The target was a carrier domain-containing protein from Photobacterium: MKGSTMNKAEIINELCQYLETEVEDFCRETHLDTSFSRLGLDSMGHVQLSAILEKHTGQEIDPTLGFDYPTINSLINHLFSTAEEPANAL

The starting binder was a nanobody of 118 residues: QVQLQESGGGLVQPGGSLRLSCAASGSLSDSDLVGWYRQVPGKERELVATIGGESYRYFADSARGRFTISRGNAKNTVYLQMNNLKPEDTAVYYCWSVGPRGPPVRTWGQGTQVTVSS

In silico complex, binder last:
């Protein structure tokens, strides 16, 4: 099932749950705009981020997306900005 | 400070095969991500395939089922095997890598041209 439903809060929650297991001292109240590099996430951690996003979107997600959008908030903003194109529905 | 060198591009007929190689000046450890992008002039670059760790492989829809990605036995080479090539696979193919530590900045090669033409 491909991209039928995206829930921003659920995606953020699962990304945070993953980071809480991988990143020492991760805090979801203060680290949503902290870069994955500063948090110490390694390359395979980025693969896991993409897998989480694929699960919720039903679309293939570039495993390097977190290199270009390097915070939870920037990933989410990117994901939801590409999903919102209602201007020319007619 | 890894440096990457692509090779193996060329001219091939539709249905043909090519194997691209990406050689690194240093070790591509088990934790590195390595992959291939391609770019058709005038279009954005497109991710083709990624290899990471021992078992992780990723392929874009355009490549799935036709391409494979593998590491060489040594430690510093990655291959992209491209089978059943089509004219739309014509592009410059770039190897890239990211180390397991530090900023996740991709290091890029200079590219190799693949042309699929009858």
């Amino acid at each position: 099932m491909k991209g039928s439903t995206m829930n921003k809060a659920e995606i953020i929650n699962e990304l945070c749950q993953y980071l809480e297991t991988e990143v020492e001292d991760f805090c979801r109240e203060t680290h949503l705009d902290t870069s994955f590099s500063r948090l110490g996430l390694d390359s395979m951690g980025h693969v896991q981020l993409s897998a989480i996003l694929e699960k919720h979107t039903g679309q293939e997600i570039d495993p390097t997306l977190g290199f270009d959008y390097p915070t939870i908030n920037s990933l989410i903003n990117h994901l939801f900005s590409t999903a919102e194109e209602p201007a020319n529905a007619l | 400070q890894v440096q990457l060198q692509e090779s193996g591009g060329g001219l091939v007929q539709p249905g043909g095969s090519l194997r691209l190689s990406c050689a690194a000046s240093g070790s591509l450890s088990d934790s590195d991500l390595v992959g291939w992008y391609r770019q058709v002039p005038g279009k954005e670059r497109e991710l083709v395939a990624t290899i990471g760790g021992e078992s992780y492989r990723y392929f874009a829809d355009s490549a799935r089922g036709r391409f494979t990605i593998s590491r060489g036995n040594a430690k510093n080479t990655v291959y992209l095997q491209m089978n059943n090539l089509k004219p739309e696979d014509t592009a410059v193919y770039y190897c890239w890598s990211v180390g397991p530590r530090g900023p996740p900045v991709r290091t890029w090669g200079q590219g190799t041209q693949v042309t699929v033409s009858s």

The site took in the target's helical stretch from Ser43 to Val47, the loop from Glu60 to Thr64, and the nearby Glu54, Phe67 and Asp68. Numbering runs sequentially along each chain, without an antibody scheme. Every structure and every change in binding was computed, not measured. Each step made one substitution in the incumbent, the best nanobody so far, and was judged against it.

The first step put glycine in place of Thr50, a CDR2 residue resting on the target's Pro63. The binding outlook was likely negative. No reliable pose emerged, perhaps because glycine removed support for the proline and loosened the backbone.

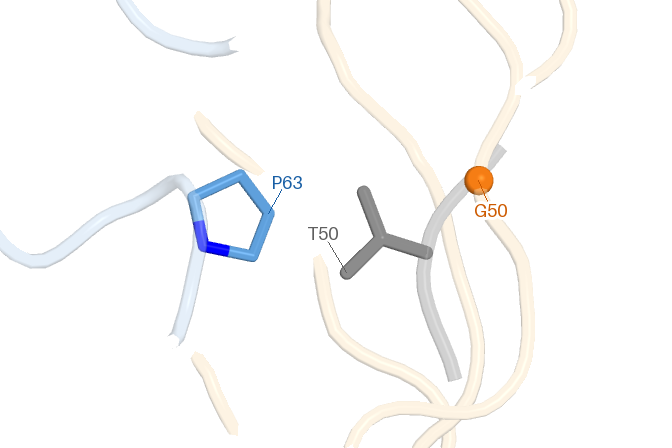
Glycine in place of Thr50 near target Pro63, with the old side chain gray, the new residue orange and the target's residues blue. Throughout, dashed lines are the polar contacts of just the one model drawn; the text counts only contacts that most of the models share.

Next came asparagine in place of Arg106 in CDR3. The arginine hydrogen-bonded to target Thr64, lay against Phe67 and formed a salt bridge with Asp68. The model expected binding to fall, and could not place the variant with confidence. Short, neutral asparagine presumably lacked the reach and charge for those interactions.

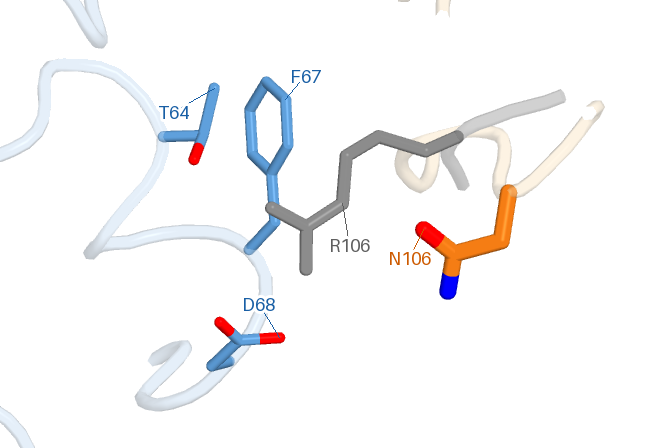
Asparagine in place of Arg106, laid onto the earlier design's pose, with target Thr64, Phe67 and Asp68.

Leucine was then tried in place of Gly52, which only grazed target Met44 from CDR2. One would have expected this variant to bind more tightly, and it became the incumbent. Leucine met the target's Ser43, Met44 and Val47, plausibly covering exposed nonpolar surface. The binder's Arg101 also reached target Gly40 and Asp42, although its Arg106 lost the salt bridge.

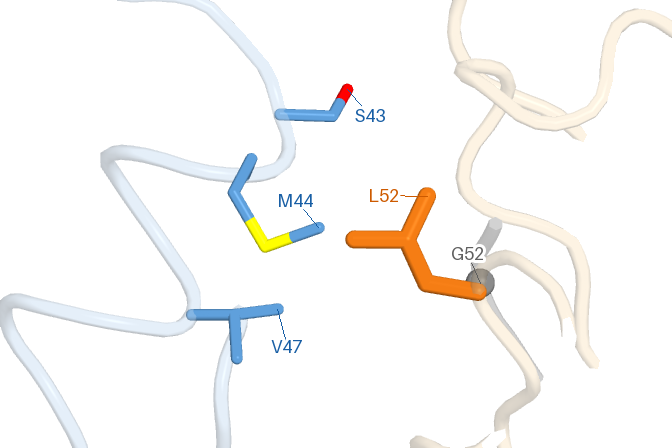
Leucine in place of Gly52, with target Ser43, Met44 and Val47.

Threonine in place of Leu52 probed that same helical patch. The outlook for binding was unfavorable. The pose became uncertain, and a shorter, more polar side chain probably covered the methionine and valine less well.

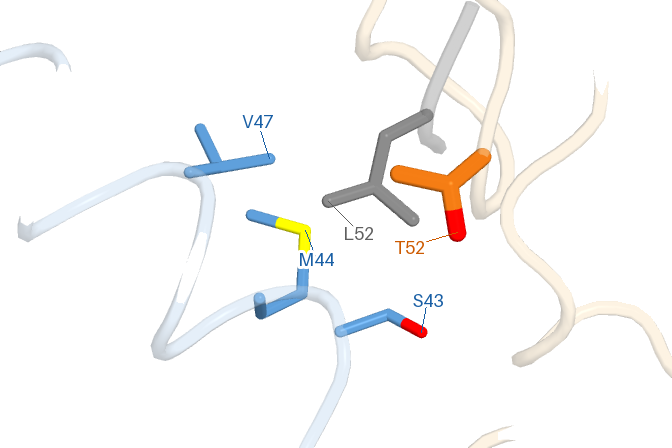
Threonine in place of Leu52, with target Ser43, Met44 and Val47.

The next substitution was valine in place of Tyr58, a CDR2 residue lying against target Asp62 and Pro63. Binding was predicted to hold, and the incumbent stayed. Valine found no consistent partner, but the pose shifted, and new contacts, including a hydrogen bond from binder Tyr37 to target Asp62, may have offset the losses.

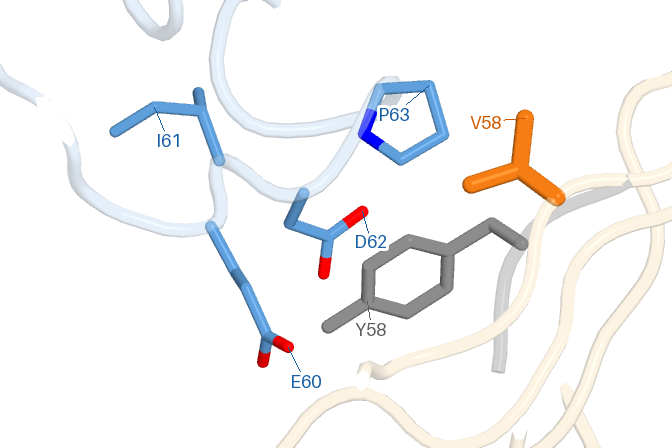
Valine in place of Tyr58, with target Glu60, Ile61, Asp62 and Pro63.

Arginine followed in place of Leu52, still in contact with target Ser43, Met44 and Val47. Weaker binding was expected. The model settled on no dependable arrangement, suggesting that length did not help when it brought a charge to this largely nonpolar patch.

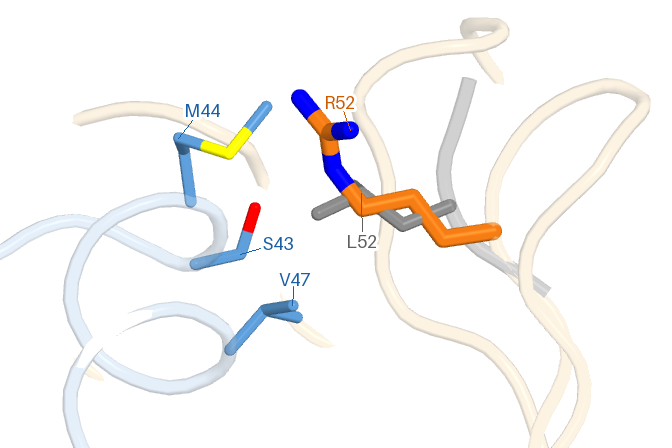
Arginine in place of Leu52, with target Ser43, Met44 and Val47.

Lysine in place of Tyr58 again replaced the ring beside target Asp62 and Pro63. The binding outlook was likely positive, and the lysine was carried forward. It kept contact with Pro63 and formed a salt bridge to target Glu54. Binder Tyr37 bonded to Asp62 here too, but since it had done so with valine, the charge pairing was the likelier source of the gain.

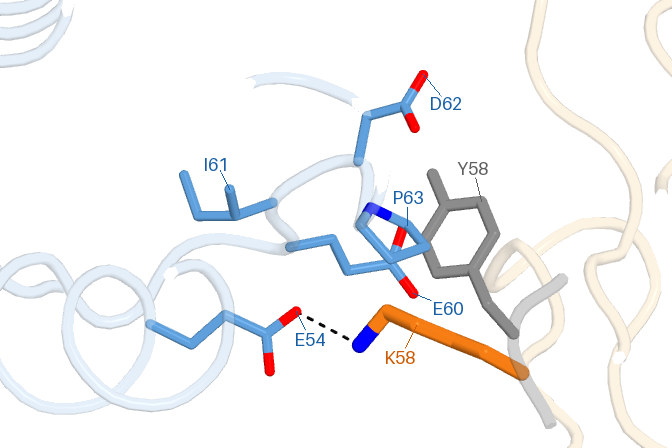
Lysine in place of Tyr58, with target Glu54 and Glu60 through Pro63.

Proline was tested in place of Leu52, which now touched target Ser43 and Met44. The model expected binding to fall steeply and offered no trustworthy pose. Besides shortening the side chain, proline may have forced the CDR2 backbone out of shape.

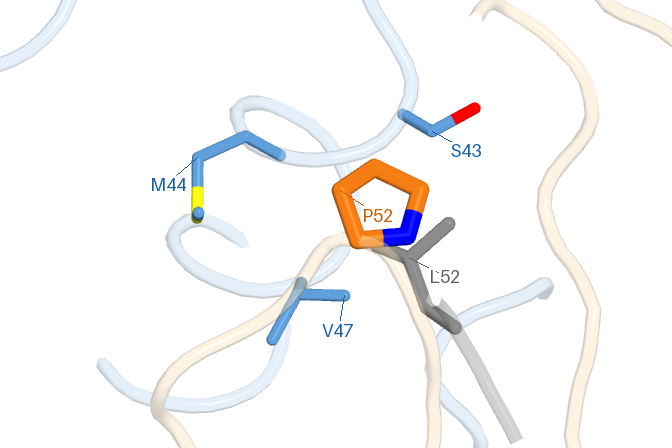
Proline in place of Leu52, with target Ser43, Met44 and Val47.

In CDR3, threonine was put in place of Val98, a neighbor of target Thr64 and Phe67. One would have expected a looser grip on the target. Threonine retained Phe67 but lost Thr64, while nearby contacts rearranged. The two side chains are similar in shape, so the hydroxyl probably suited this spot less well than a methyl.

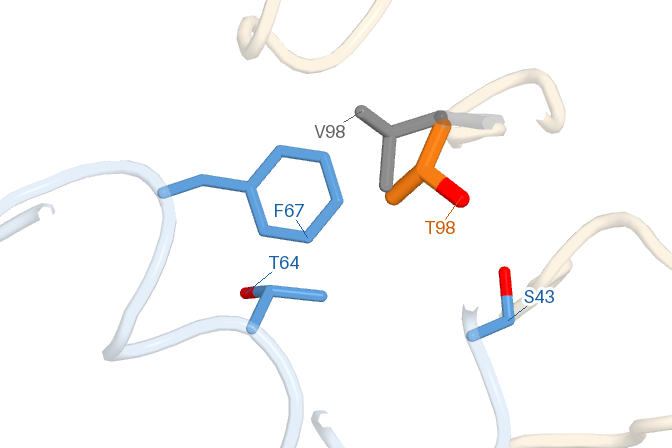
Threonine in place of Val98, with target Ser43, Thr64 and Phe67.

In CDR1, phenylalanine went in place of Leu33, which touched target Ser43 and Thr64. The predicted effect on binding was favorable, making this the incumbent. The ring kept both partners and added the target's His46, Val47, Pro63 and Phe67. It appeared to fill the space between helix and loop, tying the two sides of the site together.

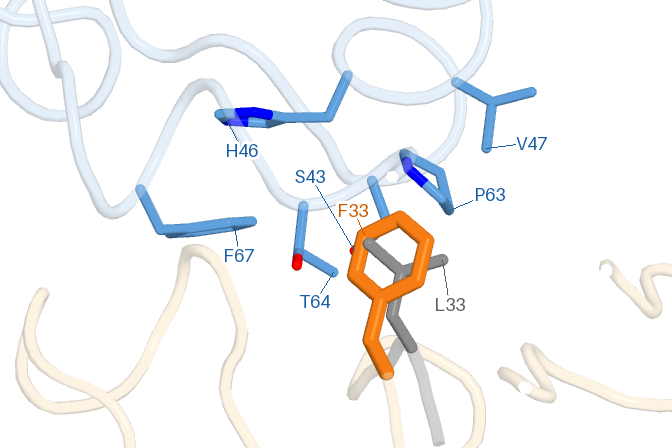
Phenylalanine in place of Leu33, with target Ser43, His46, Val47, Pro63, Thr64 and Phe67.

Then came asparagine in place of Pro100, a CDR3 residue set against target Asp42. The model expected binding to decline. Asparagine hydrogen-bonded to the backbone of target Leu41 and touched Phe67, but binder Arg64 lost its salt bridge to target Glu60. The new bond may not have repaid the loss of proline's rigidity.

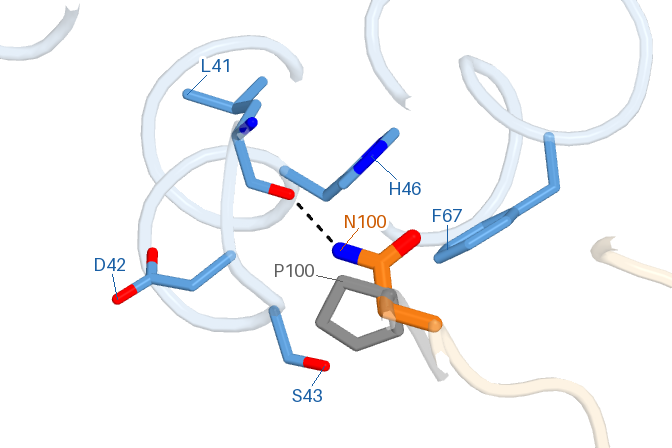
Asparagine in place of Pro100, with target Leu41, Asp42, Ser43, His46 and Phe67.

Isoleucine in place of Phe33 replaced the ring spanning the target's helix and loop. This variant was expected to bind far more weakly. Only target Ser43 and Thr64 stayed within its reach, and binder Tyr56 came away from target Pro63. The smaller side chain apparently left the center of the interface underfilled.

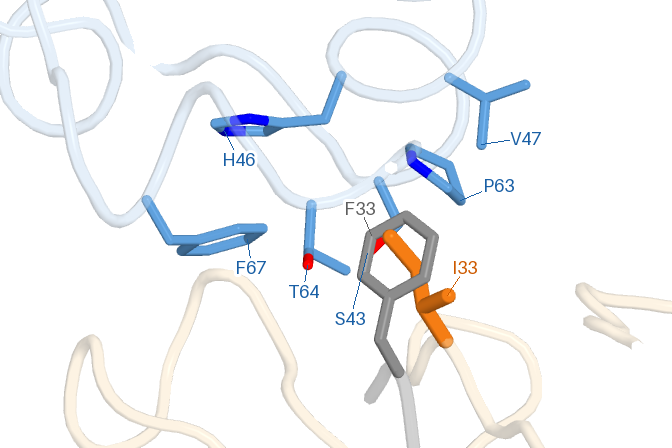
Isoleucine in place of Phe33, with target Ser43, His46, Val47, Pro63, Thr64 and Phe67.

Valine was also tried in place of Phe33, amid the same target neighbors. The binding outlook was strongly negative, and no convincing complex formed in the model. Valine branches close to the backbone, as isoleucine does, and presumably reached even less of the surface.

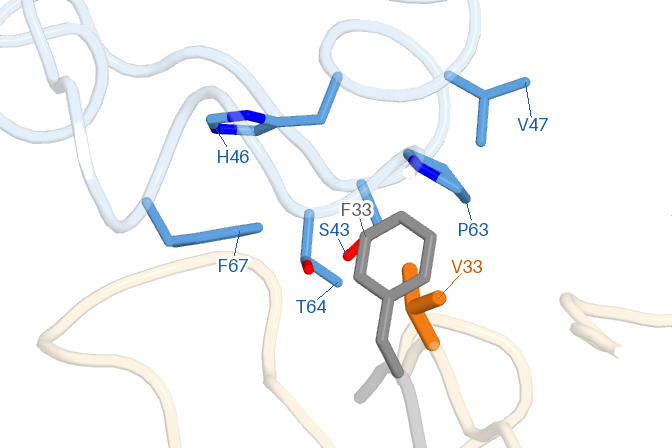
Valine in place of Phe33, with target Ser43, His46, Val47, Pro63, Thr64 and Phe67.

Arginine in place of Pro100 brought a positive charge to the position beside target Asp42. The prediction was for binding to drop. No salt bridge formed, and the arginine merely brushed target Phe67. As with asparagine, the loop may have missed proline's compact, constrained shape.

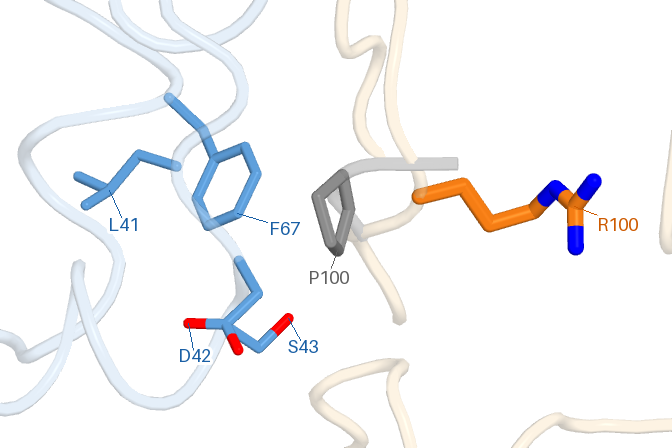
Arginine in place of Pro100, with target Leu41, Asp42, Ser43 and Phe67.

Methionine went in place of Trp96, which leaned on target Thr64 from the base of CDR3. One would have expected tighter binding, and the variant took over as incumbent. Methionine itself hardly met Thr64, but binder Tyr37 gained a hydrogen bond to it, while binder Arg64 lost its bridge to target Glu60. Removing the bulky ring may have made room for the tyrosine, though the contacts gave no clear explanation.

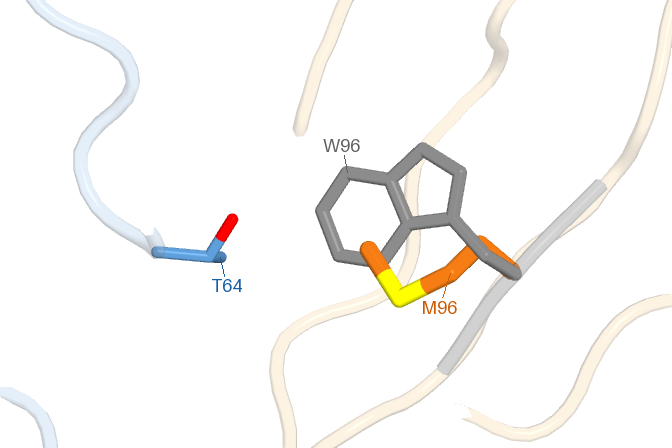
Methionine in place of Trp96, with target Thr64.

Glycine was put in place of Pro104, a CDR3 residue by now only skimming target Phe67. The binding outlook was likely neutral, so the proline stayed. Glycine's contact was equally faint, suggesting that this position contributed little.

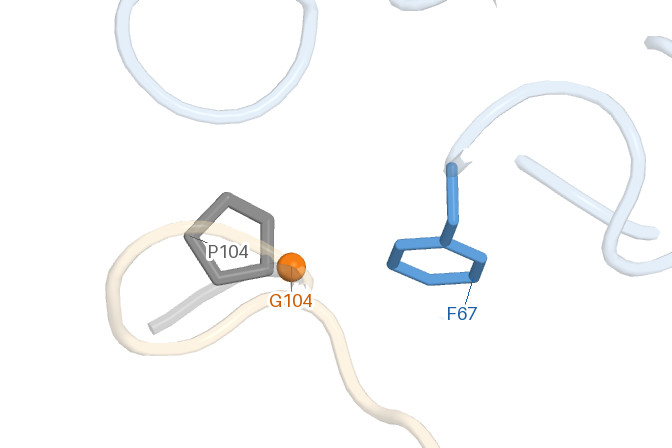
Glycine in place of Pro104, with target Phe67.

Leucine in place of Phe33 returned the starting residue to the position between the target's helix and loop. The model expected binding to weaken. Leucine touched only target Pro63, and the binder's Ser31, Tyr37 and Tyr56 each lost an interaction. The ring seemed to seat its neighbors as well as make contacts of its own.

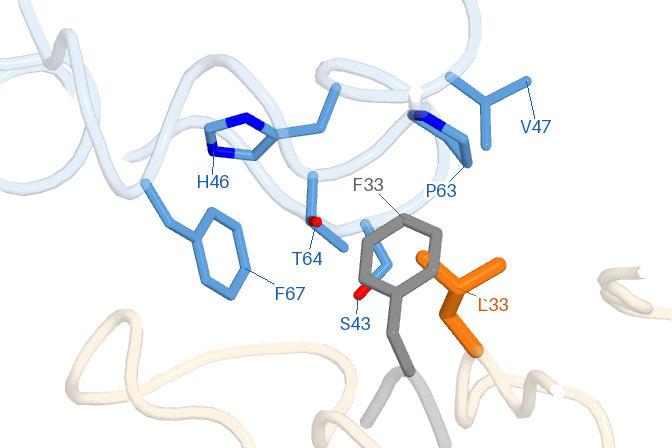
Leucine in place of Phe33, with target Ser43, His46, Val47, Pro63, Thr64 and Phe67.

Arginine was tried in place of Tyr56, a CDR2 residue lying across target Val47 and Pro63. One would have expected much weaker binding. Arginine met target Met44 instead, and binder Phe33 lost hold of target Ser43, His46 and Phe67. The tyrosine had probably both covered a nonpolar patch and braced the central ring.

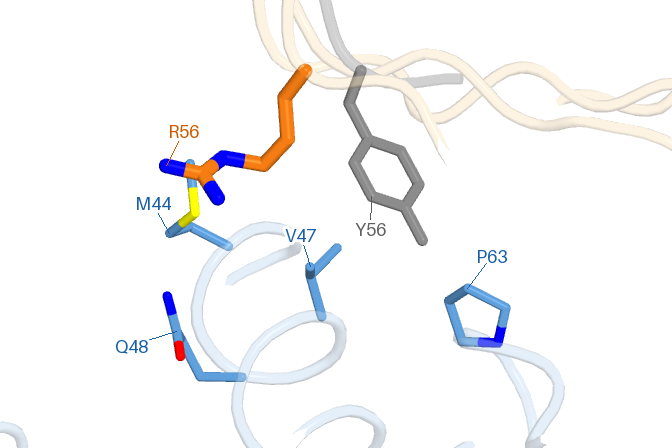
Arginine in place of Tyr56, with target Met44, Val47, Gln48 and Pro63.

The best design overall carried Phe33, Leu52, Lys58 and Met96. Its interface was modelled with confidence, and it was predicted to bind far better than the starting nanobody.

Its sequence was: QVQLQESGGGLVQPGGSLRLSCAASGSLSDSDFVGWYRQVPGKERELVATILGESYRKFADSARGRFTISRGNAKNTVYLQMNNLKPEDTAVYYCMSVGPRGPPVRTWGQGTQVTVSS

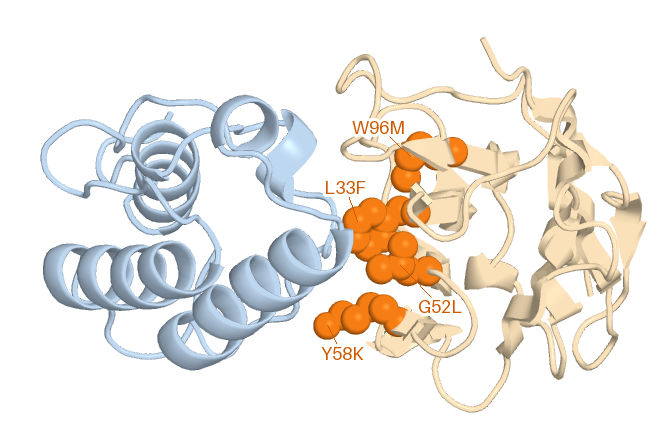
The whole final complex, with the target pale blue, the binder pale orange and the side chains that differ from the start as orange spheres.

The predictions favored an aromatic center for this target. Binder Phe33 bridged the target's Ser43, His46 and Val47 on one side and Pro63, Thr64 and Phe67 on the other, with binder Tyr56 beside it over Val47 and Pro63. Around these rings they favored leucine at binder position 52 against target Met44, threonine at 50 against Pro63, and compact, nonpolar Val98 and Pro100 toward Phe67. Positive charge was favored where it found an acidic partner, with binder Lys58 at target Glu54 and Arg106 at Asp68. Methionine was preferred to tryptophan at 96, possibly by letting framework Tyr37 bond to target Thr64, while position 104 tolerated glycine.

The changes to avoid, on these predictions, were smaller aliphatic residues at 33, arginine at 52, 56 or 100, proline at 52, polar replacements at 52, 98 or 100, and shortening the side chains at 50 or 106.